# Editing a minibinder against an archaeal Trm112p-like protein

The binder covers a surface of the archaeal Trm112p-like protein made mostly of loops, where leucine, methionine, proline and phenylalanine side chains lie among charged residues. All structures and binding outcomes here come from a predictive model, not from experiments.

Target sequence: MMFRLMDLLACPICKSFPLKLLIFKKGESRKVGKPPKCEEYCGYDGKSVSELDRLHCDICAKVEIIDGMLICPSCGRWYPIEEEIPRMMPDEFREKDEELKFLKKHASAIPSEILMNGKPFHL

Starting binder, a helical protein of 67 residues: QTLLELLQNAYRAYQAGDYESPDLSRANLRRVLTMSGAEWQEVMRDAKSDEERQEAFDNRAALLKAF

Here is the predicted structure of the unmutated complex.
Amino acid sequence: MMFRLMDLLACPICKSFPLKLLIFKKGESRKVGKPPKCEEYCGYDGKSVSELDRLHCDICAKVEIIDGMLICPSCGRWYPIEEEIPRMMPDEFREKDEELKFLKKHASAIPSEILMNGKPFHL
Amino acid sequence: QTLLELLQNAYRAYQAGDYESPDLSRANLRRVLTMSGAEWQEVMRDAKSDEERQEAFDNRAALLKAF
């Protein structure tokens, strides 16, 4: 997942935008080509594009988010990022045992509110 | 155009490196990458085989990884 995807992603349930990003593992991006420009939200700086005097898109484009979590600040749902892919799925497409396994794997890096009260699954 | 067709066209434009395609517009990508349960059911209904269903999942995952 690239930081710029934060300018696109909304909660599949409540459509809230932007989402909160937690990074558990990152690496160097090997992607090539000219990505579209961010229009509303800078995922790299964690701010609206309009609030920034300068963008660092050349640095941003070198980072790959390998593992992490997306959190909806409106409804408290979370979405795993695994192997560079954010799993942006509605509740009916999520499997409880796999989702709990993800929470246990990253428990030390996940806020207690999400770990204990997060939706659709928590410990 | 169905949501399945929008998704598959976005994937084809990405594979072709056609980043200026309307199929890779911010609005279209947001729609196909943030589908609701009802929208996913529409895609699964419009797919004509288990192979097409799996292709839709794989192609969307590839777009999420790419962007």

Each step edits the binder and is compared with the best design so far.

## Step 1: S36M/G37V

Problem: Loop residue Ser36 and Gly37 in helix 3 only graze the target around Pro90. What happens when both grow larger?

Solution: Predicted affinity is far lower, and the edits are dropped. The binder cannot be placed reliably, so its new contacts are unknown. Crowding by the branched valine is one possibility.

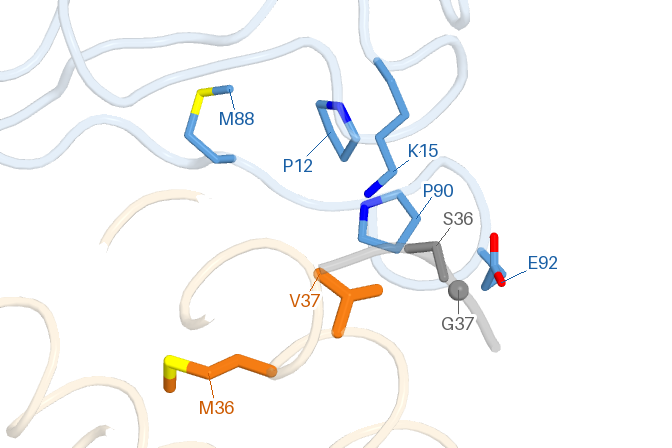
S36M/G37V overlaid on the earlier pose near target Pro12, Lys15 and Pro90, with old side chains gray, new ones orange and target residues blue. Throughout, dashed lines are the polar contacts of just the one model drawn; the discussion ignores those that don't recur across predictions.

## Step 2: T34S/G37A

Problem: Loop residue Thr34 rests on target Leu9 and Ala10, and its backbone hydrogen-bonds to target Lys15. Gly37 brushes target Pro90. How do serine and alanine compare?

Solution: The pair is expected to enhance affinity and is carried forward. Ser34 touches target Ala10 and hydrogen-bonds to its backbone and that of Leu8, while Ala37 sits against target Pro90. Losing a methyl group may let the hydroxyl reach the backbone, and gaining one may fill a gap, but neither edit is tested alone.

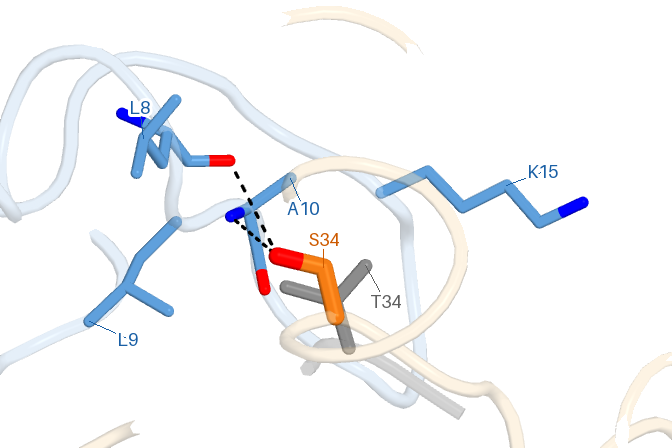
T34S beside target Leu8, Leu9, Ala10 and Lys15.

## Step 3: S36L/A61G/L64M/F67Y

Problem: Ser36 skims the target. In helix 4, Ala61 meets target Ile85 and Leu64 meets target Pro86, while terminal Phe67 lies on target Pro35. What does reshaping all four do?

Solution: Predicted affinity is essentially unchanged, and the edits are not kept. Leu36 reaches target Pro12 and Lys15, Met64 adds target Leu9 and Met88, and Tyr67 adds target Pro36. Gly61 nearly loses target Ile85 and may loosen its helix, perhaps cancelling those gains.

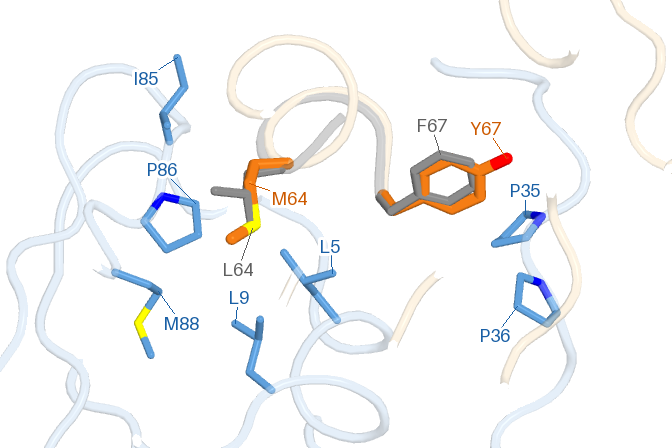
L64M and F67Y with target Leu9, Pro35, Pro36, Pro86 and Met88.

## Step 4: F57P/L64P

Problem: In helix 4, Phe57 lies against target Met89 and Phe93, and Leu64 against target Pro86. What follows from proline at both positions?

Solution: The variant is far inferior by the score and is discarded. Pro57 has no lasting contact, Pro64 only grazes target Met89, and the binder shifts, losing the hydrogen bond from Ser34 to target Ala10. Proline lacks the amide hydrogen a helix relies on, so helix 4 probably distorts.

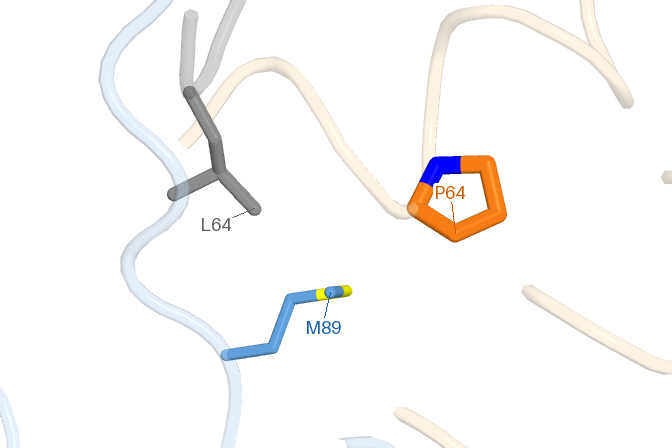
L64P near target Met89, with the old binder overlaid on the new pose.

## Step 5: Y19S/R26E/R30F/R60W

Problem: Loop residue Tyr19 touches target Gly33. In helix 2, Arg26 forms salt bridges with target Asp7, Glu39 and Glu40, and Arg30 with target Glu40. Arg60 in helix 4 hydrogen-bonds to the backbone of target Met88. How do their replacements fare?

Solution: They are expected to reduce affinity sharply and are dropped. Phe30 and Trp60 find nonpolar contacts, including target Phe17 and Met89 respectively, but the salt bridges vanish. Glu26 puts negative charge beside target Asp7 and Glu39, so repulsion likely contributes.

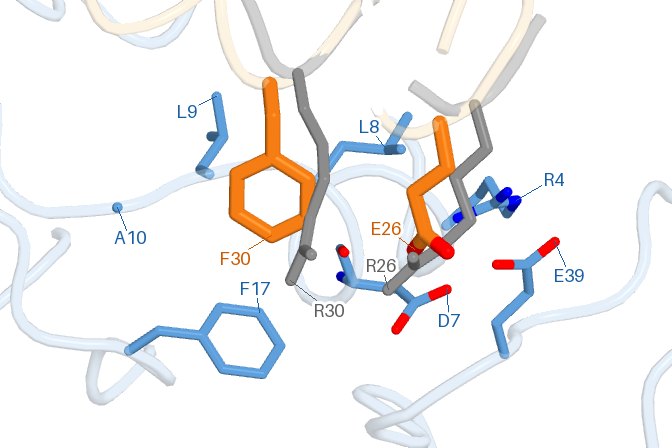
R26E and R30F with target Asp7, Leu8, Phe17 and Glu39.

## Step 6: S34Y/W40M

Problem: Ser34 bonds to the target backbone at Leu8 and Ala10, and Trp40 in helix 3 covers target Met89, Pro90 and Phe93. What if the first grows and the second shrinks?

Solution: Predicted affinity is much lower, so neither edit stays. Tyr34 leans on target Ala10 and Lys15 without the serine's hydrogen bonds. Met40 keeps the tryptophan's partners but offers less surface. Either loss could be responsible.

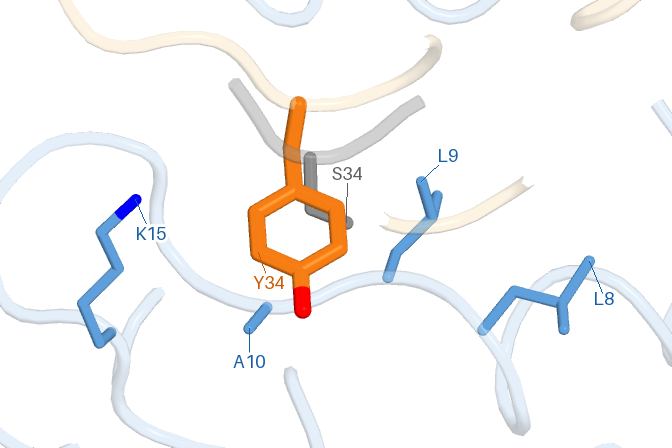
S34Y beside target Leu8, Leu9, Ala10 and Lys15.

## Step 7: Y19M/R26K/S34A/L64M

Problem: Tyr19 touches target Gly33 and Leu64 touches target Pro86. Arg26 pairs with the target's acidic cluster and, like Ser34, bonds to its backbone. What do these four edits bring?

Solution: The result is inferior by the score and is set aside. Lys26 keeps salt bridges to target Asp7 and Glu39 but loses Glu40 and the backbone bond. Ala34 has no hydroxyl to offer, and Met19 disengages. The lost polar contacts plausibly outweigh the wider reach of Met64.

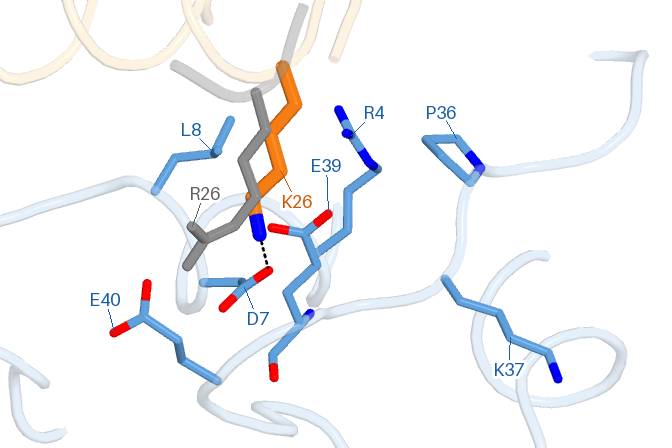
R26K with target Asp7, Leu8, Glu39 and Glu40.

## Step 8: R12K

Problem: Arg12 in helix 1 makes no persistent contact with the target. Does lysine change anything?

Solution: The two designs are about level by the score, and Arg12 stays. Lysine also sits off the interface and carries the same charge, which probably explains the tie.

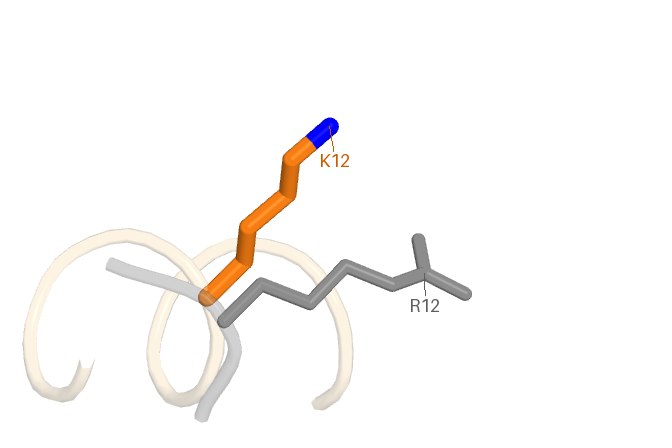
R12K, with no target residue near enough to draw.

## Step 9: L29Y

Problem: Leu29 in helix 2 nestles against target Leu8. How does tyrosine do there?

Solution: This edit is expected to reduce affinity, so leucine remains. Tyr29 still meets target Leu8, and Arg30 gains a contact with target Ala10. The contacts do not explain the decline, though the larger, more polar ring may fit less well.

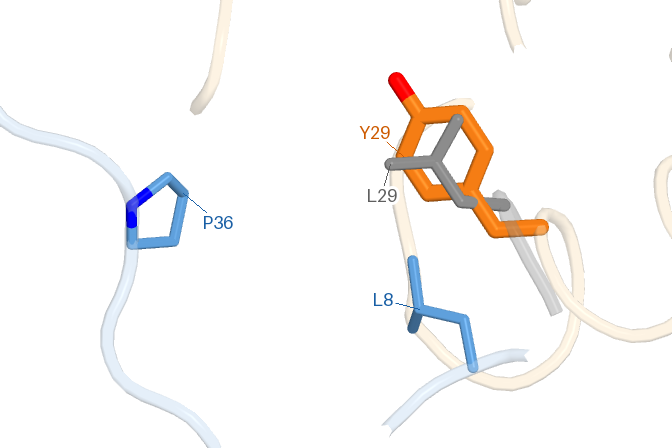
L29Y beside target Leu8 and Pro36.

## Step 10: R30Q

Problem: Arg30 lies along target Leu8 and pairs with target Glu40. What is the effect of neutral glutamine?

Solution: Predicted affinity hardly moves, and the edit is not adopted. Gln30 keeps the contact with target Leu8 without the salt bridge, suggesting that this bridge adds little, perhaps because Arg26 also pairs with target Glu40.

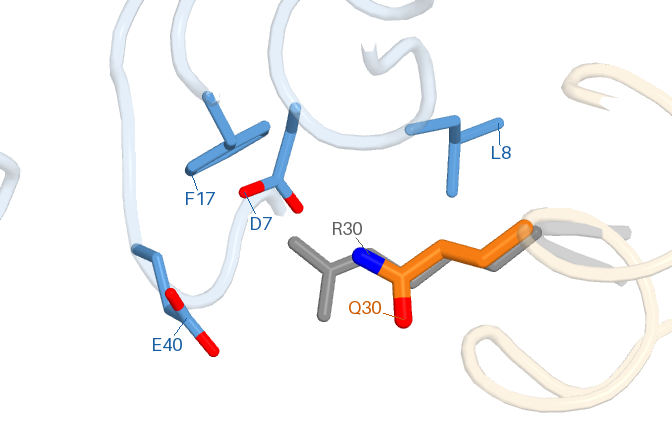
R30Q with target Asp7, Leu8, Phe17 and Glu40.

## Step 11: R26K/L64K

Problem: Arg26 engages target Asp7, Glu39 and Glu40, while Leu64 rests on target Pro86. What if both become lysine?

Solution: Far inferior by the score, this variant is dropped. No dependable binding arrangement emerges, so contacts cannot be read. Lys26 also appears in the milder decline of step 7, which hints that a charge at nonpolar position 64 adds to the cost.

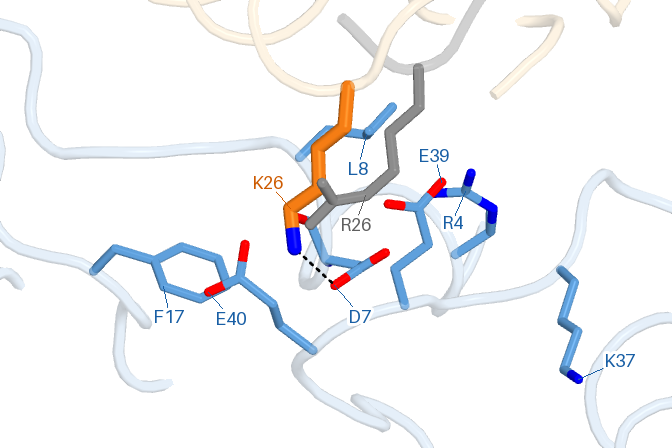
R26K near target Asp7, Leu8, Glu39 and Glu40.

## Step 12: Y19E/L64M

Problem: Tyr19 contacts target Gly33, and Leu64 contacts target Pro86. How do glutamate and methionine compare?

Solution: Affinity is expected to stay about the same, and the best design so far stands. Glu19 leaves the interface, while Met64 again adds target Leu9 and Met88. The effects may both be small, or may offset each other.

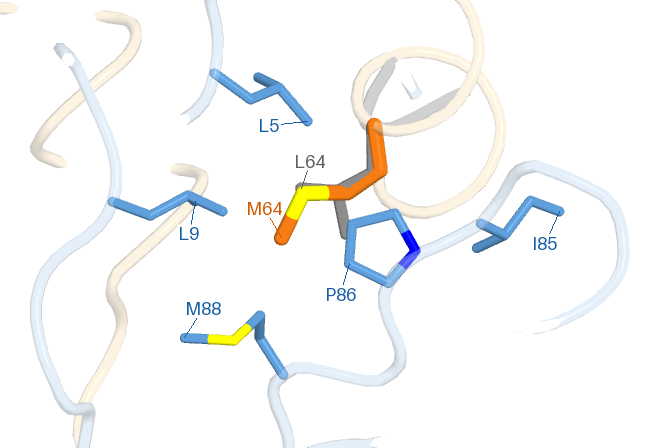
L64M with target Leu9, Pro86 and Met88.

## Step 13: Y14Q

Problem: Tyr14 in helix 1 has no regular partner on the target. What does glutamine do there?

Solution: Predicted affinity is higher, and the edit is carried forward. Gln14 has no partner either. Elsewhere, Tyr19 gains target Lys34 and Arg26 stops resting on target Leu8. These shifts do not clearly explain the gain, which may be an indirect effect on the binder's fold.

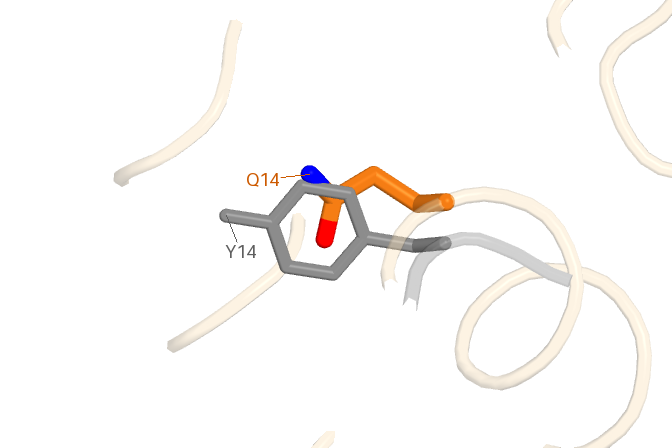
Y14Q, with no target residue close enough to show.

## Step 14: T2S/S25T/V32I/R60Q

Problem: Loop residues Thr2 and Ser25, and Val32 in helix 2, lack stable target contacts. Arg60 touches target Met88 and bonds to its backbone. What comes of editing all four?

Solution: The variant is superior by the score and becomes the best design so far. Ser2 and Ile32 stay off the interface, Thr25 grazes target Pro36, and Gln60 loses the hydrogen bond, only brushing target Met89. Meanwhile Arg26 regains target Leu8 and Leu64 adds target Met88. Closer seating may be the reason, but no single edit can take credit.

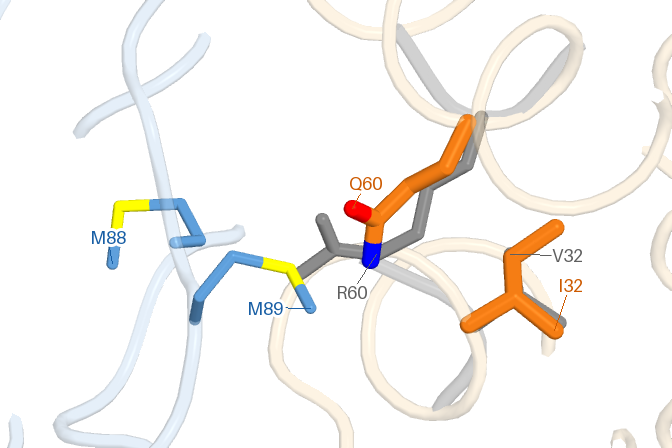
R60Q and V32I with target Met88 and Met89.

## Step 15: Y19F/E39M/Q60F/K65A

Problem: Tyr19 lies on target Gly33 and Lys34, binder Glu39 in helix 3 pairs with target Lys15, and Gln60 brushes target Met89. Lys65 in helix 4 contacts target Lys31, Glu84 and Ile85. What if all become nonpolar?

Solution: The edits are expected to reduce affinity greatly and are discarded. The binder's placement is too uncertain to assign contacts. Removing the charged side chains at 39 and 65 may cost interactions that orient it.

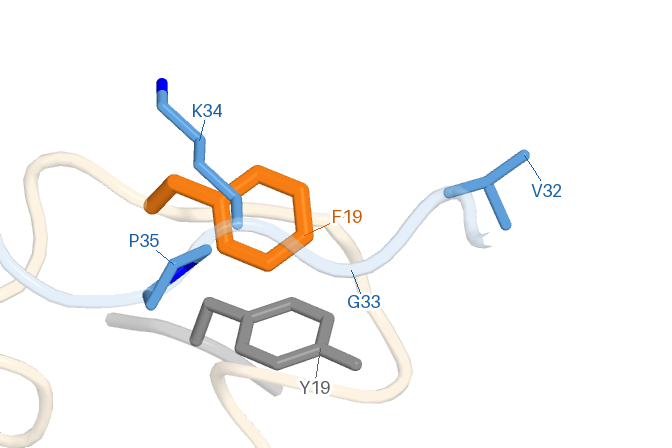
Y19F overlaid on the earlier pose, near target Gly33, Lys34 and Pro35.

## Step 16: Q14Y/I32V/A37G/N59Q

Problem: Ala37 sits against target Pro90, whereas Gln14, Ile32 and helix 4's Asn59 have no lasting target contact. How does this combination fare?

Solution: Predicted affinity is lower, and the edits are not kept. Gly37 only skims target Pro90, and the other three remain off the interface. Losing the alanine's methyl may matter, but so may restoring Tyr14, given step 13.

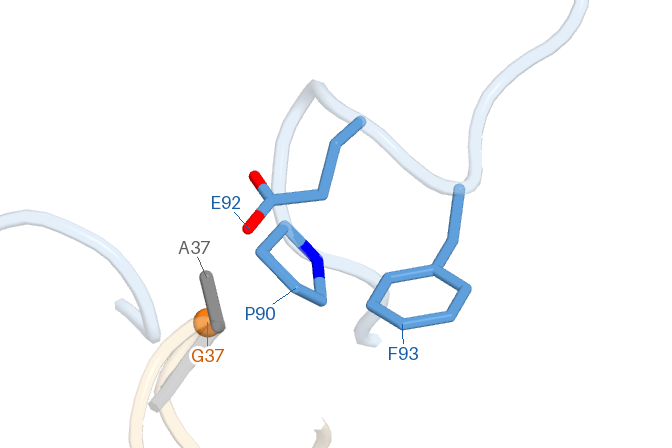
A37G beside target Pro90, Glu92 and Phe93.

## Step 17: S34K/F57Y

Problem: Ser34 hydrogen-bonds to the backbone of target Ala10, and Phe57 lies against target Met89 and Phe93. What do lysine and tyrosine do?

Solution: By the score the pair is far inferior, and it is dropped. Lys34 touches target Ala10 without the hydrogen bond, and Tyr57 keeps target Met89 but loses Phe93. Both losses may count, despite a new contact between Ala61 and target Ile85.

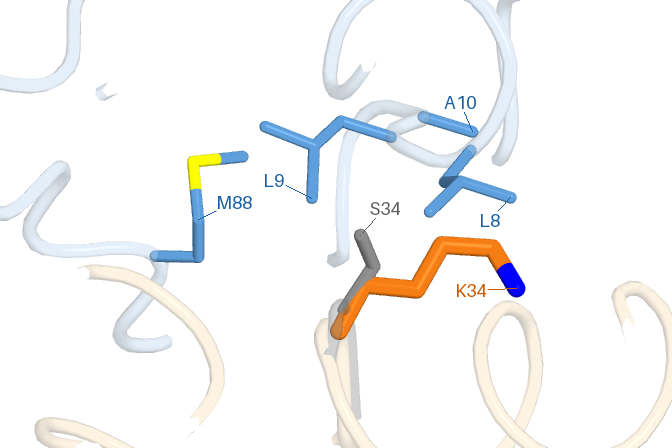
S34K with target Leu8, Leu9, Ala10 and Met88.

## The resulting design: T2S/Y14Q/S25T/V32I/T34S/G37A/R60Q

The overall best is the design from step 14, which includes the edits of steps 2 and 13. Its interface is modelled with confidence, and its predicted affinity is far higher than the starting binder's.

Final sequence: QSLLELLQNAYRAQQAGDYESPDLTRANLRRILSMSAAEWQEVMRDAKSDEERQEAFDNQAALLKAF

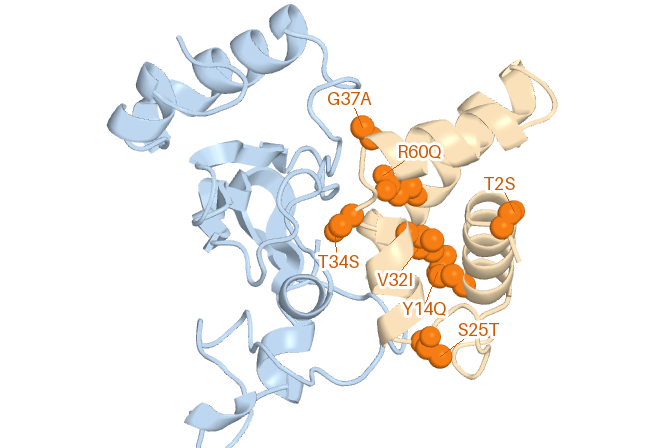
The final complex, with the target pale blue, the binder pale orange and side chains that differ from the start as orange spheres.

## What this target wants from a binder

The predictions favor arginine at binder position 26, facing target Asp7, Glu39 and Glu40, and a small hydrogen-bonding serine at 34, against the backbone of target Ala10. They favor nonpolar side chains elsewhere: Leu29 on target Leu8, Ala37 on target Pro90, Trp40 and Phe57 over target Met89 and Phe93, and leucine or methionine at 64 on target Pro86. Binder Glu39 and Lys65 appear worth keeping, and glutamine is preferred to tyrosine at 14. The salt bridge from position 30 and the hydrogen bond from 60 seem dispensable.

The predictions disfavor glutamate or lysine at 26, tyrosine at 29, bulk at 34 or 37, charge at 64 and proline in helix 4. Most of these preferences are inferred from combined edits; only those at 14, 29 and 30 rest on single ones.